User: The target is a PBP domain-containing protein from the Bacteroidota/Chlorobiota group, possibly just one domain of it, and the binder is a nanobody.

Target sequence: MNKLYSIIILLLISFATEVSAQSYQVIVNESNSTAEISKGDLSDIFLKKKTKWDYGSAITPVDLNARSGVREAFSKDIHGRGIGAIRSYWQQAAFSGAGTAPLERSGDAEVIDFVKSNPGAVGYISADTDAAGVKVLSIN

Starting nanobody: QVQLQESGGGLVQAGGSLRLSCAASGSTVSGNVMTWYRQAPGKQREWVATMFKNGKTNYASSVEGRFTLSRDNAKNTVYLQMNSLKPEDTAVYYCNLSKKGKQYWGQGTQVTVSS

Structure prediction before any mutation:
Amino acid sequence: MNKLYSIIILLLISFATEVSAQSYQVIVNESNSTAEISKGDLSDIFLKKKTKWDYGSAITPVDLNARSGVREAFSKDIHGRGIGAIRSYWQQAAFSGAGTAPLERSGDAEVIDFVKSNPGAVGYISADTDAAGVKVLSIN
Amino acid sequence: QVQLQESGGGLVQAGGSLRLSCAASGSTVSGNVMTWYRQAPGKQREWVATMFKNGKTNYASSVEGRFTLSRDNAKNTVYLQMNSLKPEDTAVYYCNLSKKGKQYWGQGTQVTVSS
Repeated sequence: MNKLYSIIILLLISFATEVSAQSYQVIVNESNSTAEISKGDLSDIFLKKKTKWDYGSAITPVDLNARSGVREAFSKDIHGRGIGAIRSYWQQAAFSGAGTAPLERSGDAEVIDFVKSNPGAVGYISADTDAAGVKVLSIN
Repeated sequence: QVQLQESGGGLVQAGGSLRLSCAASGSTVSGNVMTWYRQAPGKQREWVATMFKNGKTNYASSVEGRFTLSRDNAKNTVYLQMNSLKPEDTAVYYCNLSKKGKQYWGQGTQVTVSS
């Protein structure tokens, strides 16, 4: 029993380690004072349920376009749902007049450029992309 | 409780170098996100550089190529090596430790770069 639990624990730790390896990184303007952010806060930000940074400035979330594999990974990890479910959320919000989806950009370079130019912006890009010129947030 | 103590600031001529230290107690530098900020008189505090738990670094564009983060886990200390200093780098430099969404700050160390 103890040896079997040790093997199972090692395998579960291995899978948990692999699952915690993210294929995206979250970026903000260099002027943003935020160092660390929860997945729940990120979800609220991109669903426009949280609209201001703790220092008071307006948040401008920017999504990658719907065909991005990086967006699919972000949506599953942060929202717990795929892009299709998020599209349904925004269709419902538009129908009820509650709000509109975030701005979209076509690729990592365009997200970086937007974030560099907009102090309140937050976006995400491939973990493999060089984030030079923008600040990367730690996710809890 | 987490405490941070910065040191290594001082007066240096443009083009010179300084190494700042941030010694931590009450938590580990390797277990947390460590960040340097700076603030010049009359200006907003500015992000300088971040070291993540895995040792990956991220630098502000104004310091990239000139500043280097490192850490010594045995001494529980983070270092900021600052080379090719410019008068624009003159500021109080603050160390920050971020733990489970809570941020801890040191008292700061003054860096003055004369032309």

Where is the site?

Reply: It spans the target's Glu30, Asn32 to Ser38, Ala131 to Ser138, and Asn140, a mix of strands and loops. Numbering runs sequentially along each chain, with no antibody scheme. Every structure and binding outcome here is predicted, not measured. Each mutant is compared with the parent sequence, the best design so far.

User: What does F52I do? In CDR2, Phe52 rests against the target's Val136 and Ser138.

Reply: It is expected to hurt. Ile52 keeps Ser138 but loses Val136, and new contacts elsewhere, including a salt bridge from Lys53 to the target's Glu36, do not compensate. Isoleucine probably covers this strand less well than a flat ring.

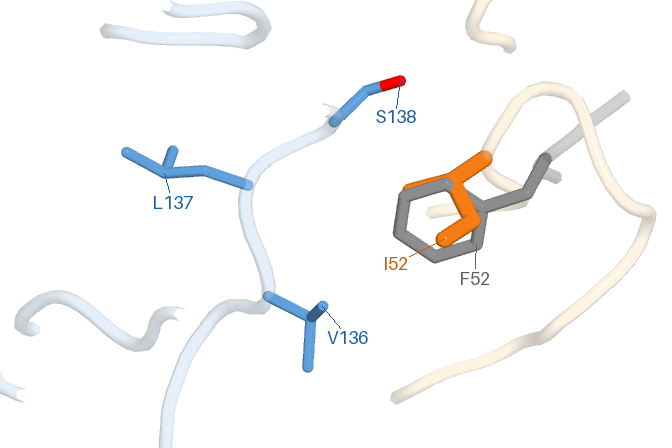
F52I beside the target's Val136, Leu137 and Ser138, with the old side chain gray, the new one orange and target residues blue. Throughout, dashed lines are the polar contacts of just the one model drawn; a bond that most other predictions lack is treated as absent in the text.

User: And T35M in CDR1? Thr35 has no lasting contact with the target.

Reply: This swap is expected to help, and it joins the parent sequence. Met35 packs against the target's Ala35, so its longer, flexible side chain likely bridges a gap that threonine cannot.

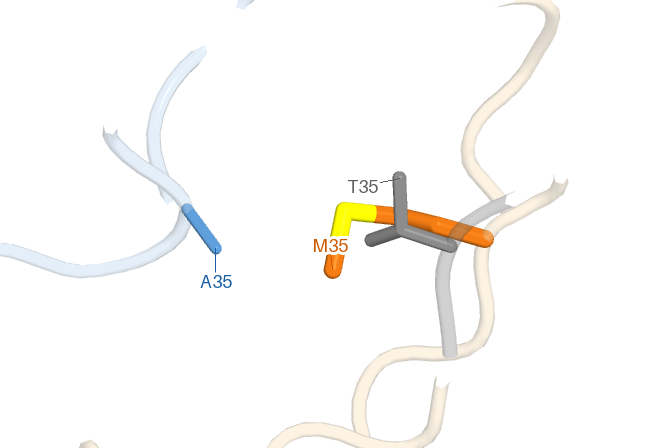
T35M with the target's Ala35.

User: In CDR3, Gln103 only grazes the target's Ser33 and Ala35. How does Q103L fare?

Reply: Leucine is expected to hurt. It packs against the target's Glu36, but the Gly101 backbone loses its hydrogen bond to that residue. Met35 also leaves the target's Ala35, and Phe52 its Ser138. The new contact may pull the binder out of its fit.

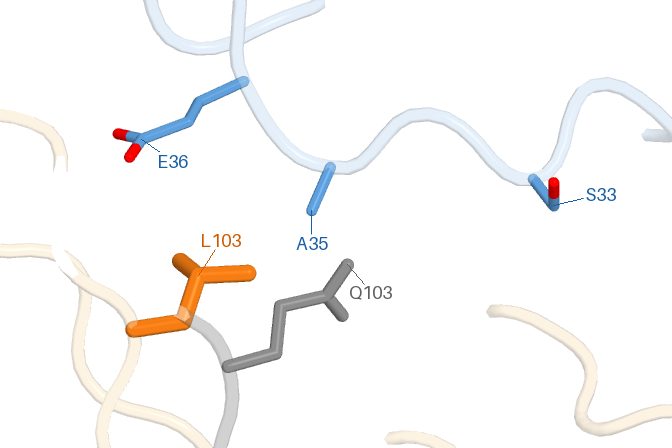
Q103L with the target's Ser33, Ala35 and Glu36.

User: Asn58 in CDR2 hydrogen-bonds to the backbone of the target's Val134 and Val136, and packs against Val136. What about N58E?

Reply: Expect it to hurt badly. No reliable binding arrangement emerges. Asparagine's short amide can both donate and accept hydrogen bonds, which suits an exposed backbone. Glutamate is longer and charged, and cannot donate, so it probably fails to match.

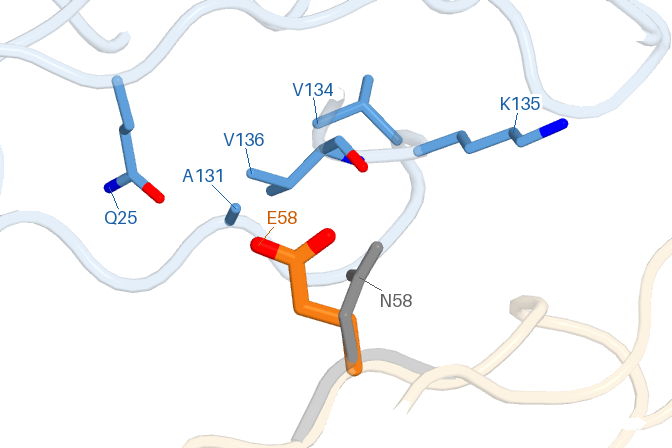
N58E laid onto the earlier design's pose, with the target's Gln25, Ala131, Val134, Lys135 and Val136.

User: Gly101 in CDR3 bonds to the target's Glu36 through its backbone. What happens with G101Y?

Reply: Tyrosine is expected to help and is carried forward. It keeps that bond, lies against the target's Glu36, Ile37 and Asn140, and hydrogen-bonds to Asn140. Gln103 also gains a bond to the target's Ser33 backbone. The ring likely covers surface that glycine leaves bare.

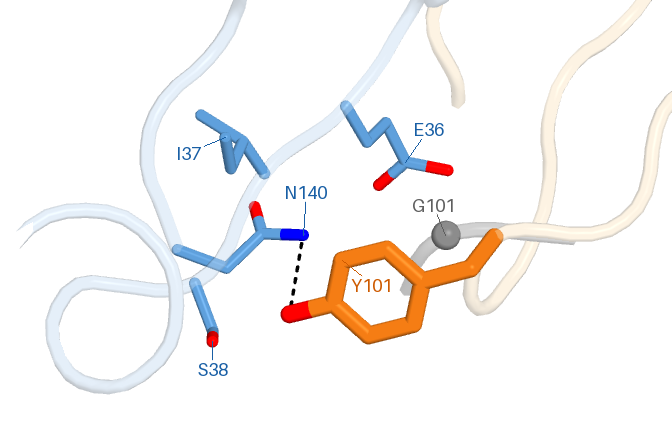
G101Y with the target's Glu36, Ile37, Ser38 and Asn140.

User: What if Y101F removes the hydroxyl from that tyrosine, with its contacts to the target's Glu36, Ile37 and Asn140?

Reply: It is expected to make little difference, so Tyr101 stays. Phe101 loses the hydrogen bond to Asn140 but retains the other contacts and adds the target's Ser38. The ring seems to matter more than the hydroxyl.

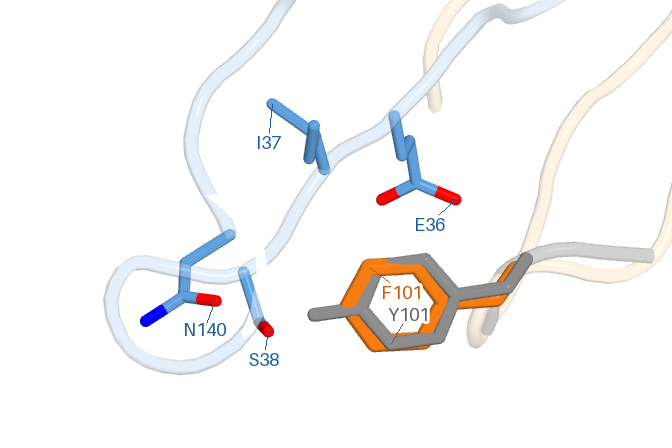
Y101F with the target's Glu36, Ile37, Ser38 and Asn140.

User: How about F52W, where phenylalanine lies on the target's Val136 and Ser138?

Reply: That is expected to hurt severely, and the binder cannot be placed with confidence. Tryptophan may be too bulky. Together with the isoleucine result, this suggests a spot that needs phenylalanine's size and shape.

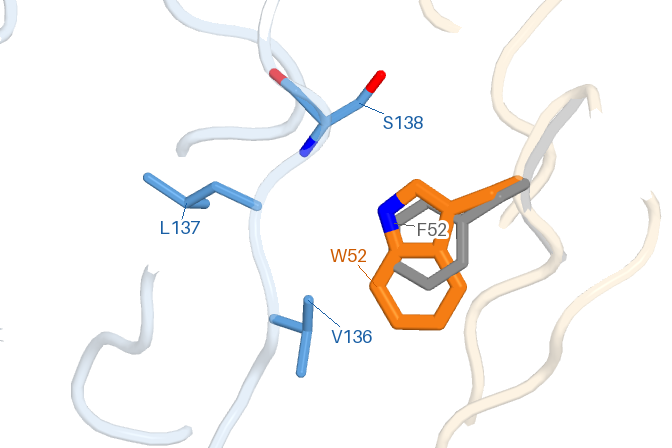
F52W laid onto the earlier design's pose, with the target's Val136, Leu137 and Ser138.

User: Y59F/K100S combines two swaps. Tyr59 in CDR2 brushes the target's Glu30 and Gly133, while the backbone of Lys100 in CDR3 bonds to its Glu36. What is the result?

Reply: Together they are expected to help, and both enter the parent sequence. Phe59 and Ser100 make the same contacts as before, and the binder's Val33 comes away from the target's Glu36. The contacts do not explain the gain, and neither swap can be credited alone.

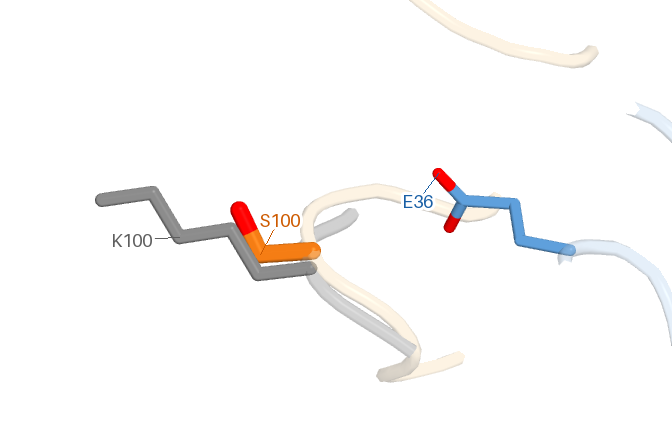
K100S with the target's Glu36.

User: Tyr101 covers the target's Glu36, Ile37 and Asn140. What does Y101R do?

Reply: Arginine is expected to hurt. It holds on to Glu36 and forms a salt bridge with the target's Asp41, but gives up Ile37 and Asn140. An exposed charge pair is apparently worth less than the ring's packing.

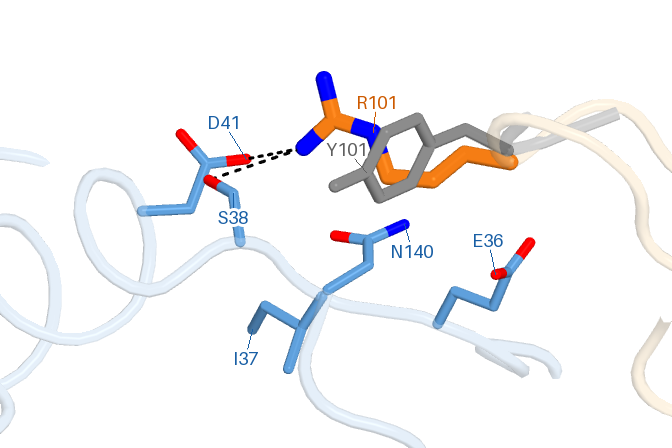
Y101R with the target's Glu36, Ile37, Ser38, Asp41 and Asn140.

User: And K99G/S100R in CDR3? Lys99 scarcely meets the target's Glu36, and Ser100 bonds to it through the backbone.

Reply: The pair is expected to hurt greatly. Gly99 remains marginal and Arg100 makes no stable contact. Tyr101 loses its bond and packing to Glu36, and Ser98 its packing there. The loop probably changes shape, though either swap could be responsible.

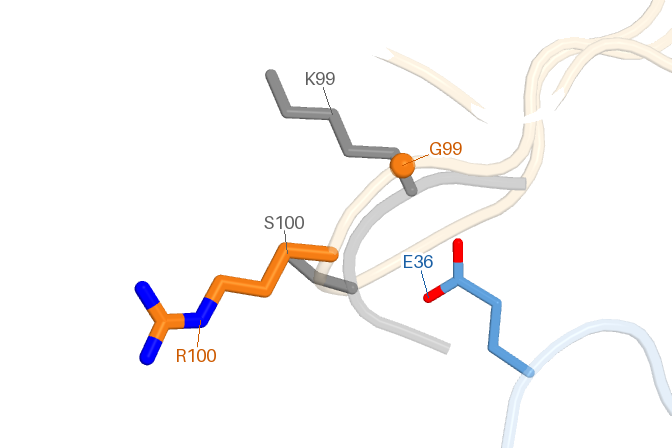
K99G/S100R with the target's Glu36.

User: Met35 sits against the target's Ala35. How does M35I compare?

Reply: It is expected to hurt a great deal. Ile35 hardly reaches Ala35. Lys56 gains a hydrogen bond to the target's Gln25, but the binder's Tyr37, Ser100 and Gln103 lose theirs to the target's Lys135, Glu36 and Ser33, respectively. Like threonine, isoleucine is shorter and branches near the backbone, so reach and shape likely count for more than hydrophobicity alone.

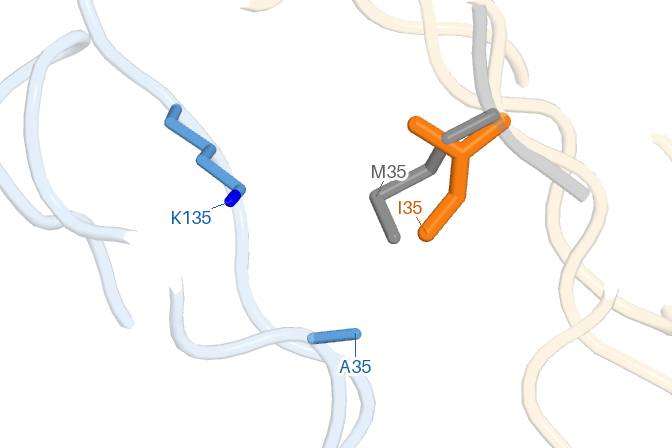
M35I with the target's Ala35 and Lys135.

User: Ser98 in CDR3 hydrogen-bonds to the target's Glu36 and packs against it. What about S98Y?

Reply: This mutant is expected to hurt heavily. Tyr98 touches the target's Ala35 and Glu36, and Lys53 gains a salt bridge to Glu36. However, position 98 and the backbones of Ser100 and Tyr101 all stop hydrogen-bonding to that glutamate. The ring probably crowds a place where a small hydroxyl fits.

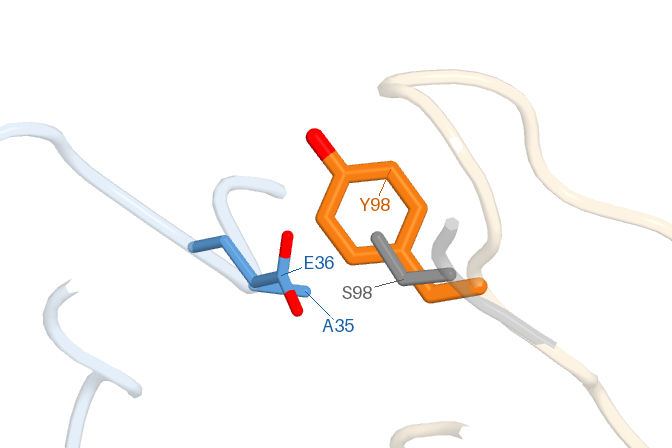
S98Y with the target's Ala35 and Glu36.

User: What does S100W do, given the backbone bond from Ser100 to the target's Glu36?

Reply: It is expected to hurt. Trp100 loses the bond and only skims Glu36. Lysine can keep that bond, so size alone is an incomplete explanation, but a broad, rigid ring may turn the backbone away.

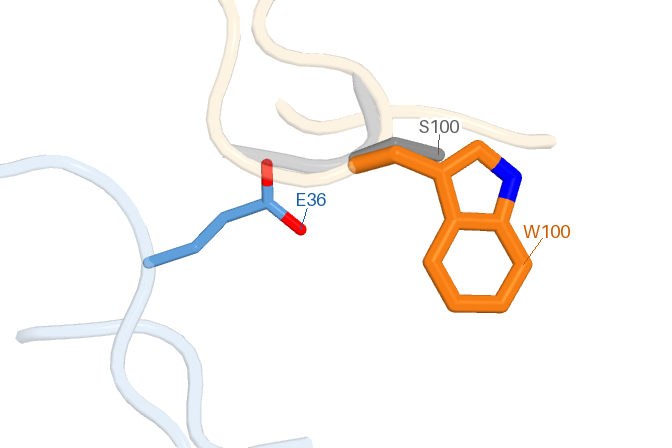
S100W with the target's Glu36.

User: Asn58 bonds to the target's backbone at Val134 and Val136. How does N58R fare?

Reply: Arginine is expected to hurt sharply, leaving no dependable model of the complex. Since either charge fares poorly here, the likely need is a short, neutral group that matches the backbone.

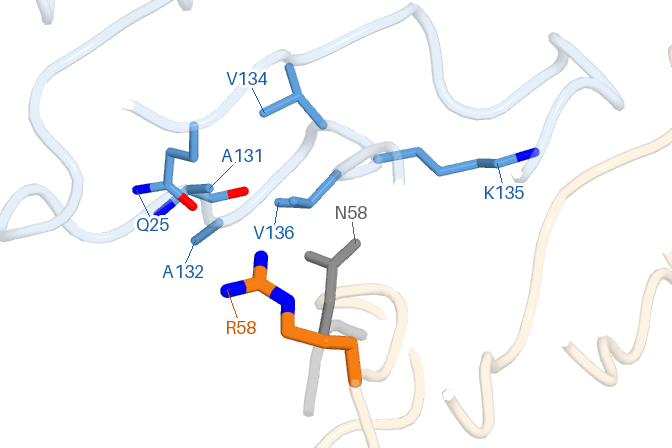
N58R with the target's Gln25, Ala131, Ala132, Val134, Lys135 and Val136.

User: And N58Y, replacing the same asparagine at the target's Val134 and Val136?

Reply: Tyrosine is expected to hurt, though less than the charged residues. It still packs against Val136, and a few packing contacts appear elsewhere. The backbone bonds vanish, as does a hydrogen bond from the binder's Ser61 to the target's Glu30. Packing seems only a partial substitute for the amide.

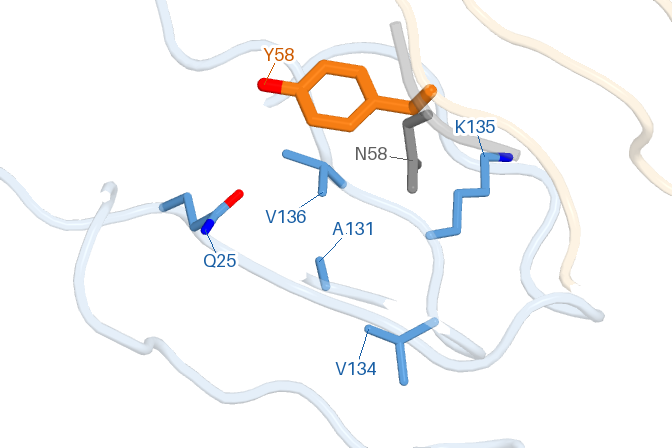
N58Y with the target's Gln25, Ala131, Val134, Lys135 and Val136.

User: What about M35T/K99R? Met35 contacts the target's Ala35, and Lys99 lightly brushes its Glu36.

Reply: Expect the combination to hurt substantially. Thr35 has no steady partner, Arg99 stays peripheral, and the binder shifts. Tyr101 loses its hydrogen bond to the target's Asn140, and Gln103 its bond to the target's Ser33. Losing methionine is a plausible cause, but this mutant cannot separate the swaps.

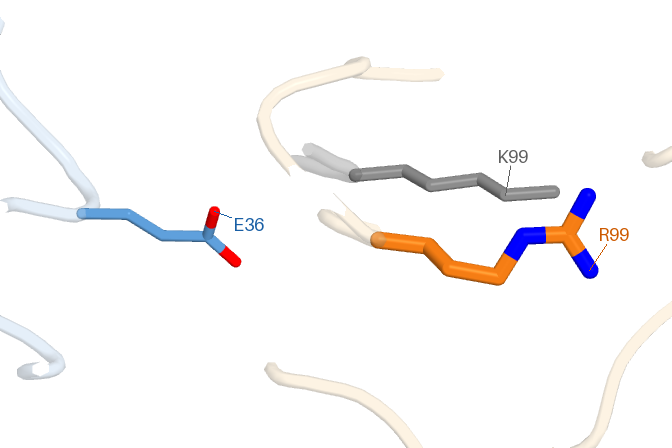
K99R with the target's Glu36.

User: What does M35T do alone to the methionine that meets the target's Ala35?

Reply: It too is expected to hurt badly, so K99R is not needed to explain the previous loss. The Ala35 contact disappears. Tyr101 picks up the target's Ser38, but Ser100 loses its backbone bond to the target's Glu36. Methionine may help seat CDR3 as well as fill a gap.

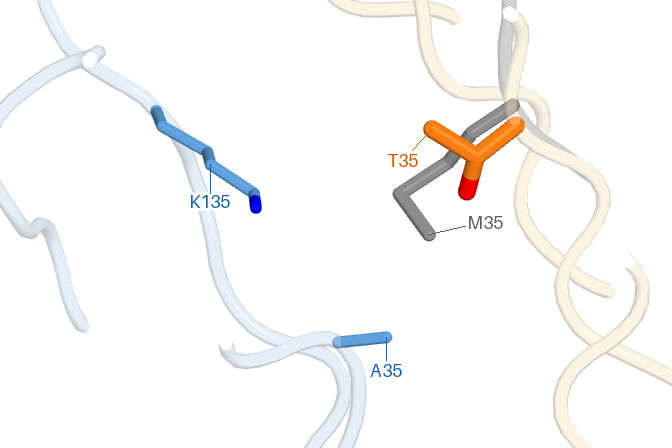
M35T with the target's Ala35 and Lys135.

User: Tyr101 packs on the target's Glu36, Ile37 and Asn140, and hydrogen-bonds to Glu36 and Asn140. What happens with Y101N?

Reply: Asparagine is expected to hurt. It preserves those bonds but none of the packing, and Ser100 loses its bond to Glu36. Phenylalanine keeps the packing and holds level, so the aromatic surface is probably what counts.

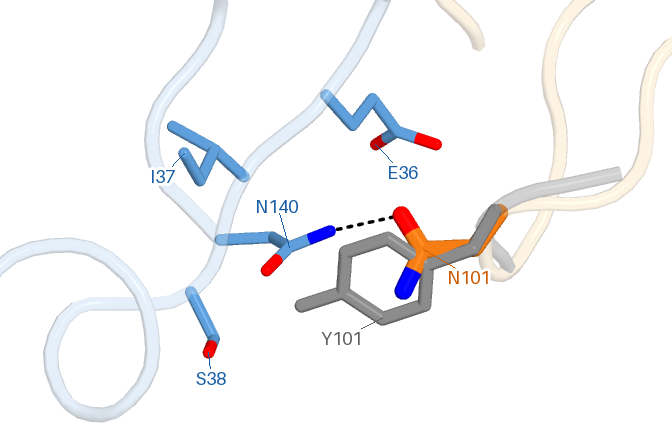
Y101N with the target's Glu36, Ile37, Ser38 and Asn140.

User: Which design is best overall?

Reply: The one carrying T35M/Y59F/K100S/G101Y. It is predicted to bind far better than the start, with a confidently modelled interface.

Final sequence: QVQLQESGGGLVQAGGSLRLSCAASGSTVSGNVMMWYRQAPGKQREWVATMFKNGKTNFASSVEGRFTLSRDNAKNTVYLQMNSLKPEDTAVYYCNLSKSYKQYWGQGTQVTVSS

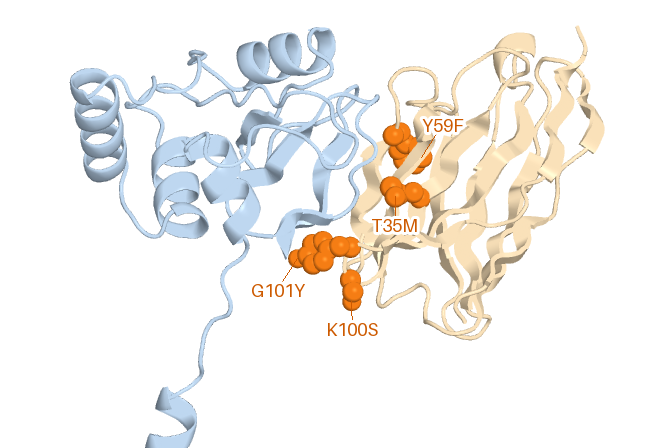
The whole final complex, with the target pale blue, the binder pale orange and side chains that differ from the start as orange spheres.

User: So what does this target want from a binder?

Reply: Along the target's Val134 to Ser138, the predictions favor asparagine at binder position 58 to bond with the backbone, and phenylalanine at 52 for packing. Framework residues support them, though no swap tests these: Tyr37 and Trp47 meet the target's Lys135, Trp47 and Ser61 its Glu30, and Glu64 its Ala132.

Around the target's Ser33 to Ile37, they favor a long, unbranched methionine at 35, a small serine at 98, an aromatic ring at 101 and glutamine at 103. Ser98 and the backbones at 100 and 101 hydrogen-bond to the target's Glu36. Ser100 and Phe59 are supported only as a pair.

The predictions argue against charged or large residues at 58, isoleucine or tryptophan at 52, branched residues at 35, leucine at 103, bulky rings at 98 or 100, and trading the ring at 101 for a polar contact. In these models, a new salt bridge does not make up for lost packing or backbone hydrogen bonds.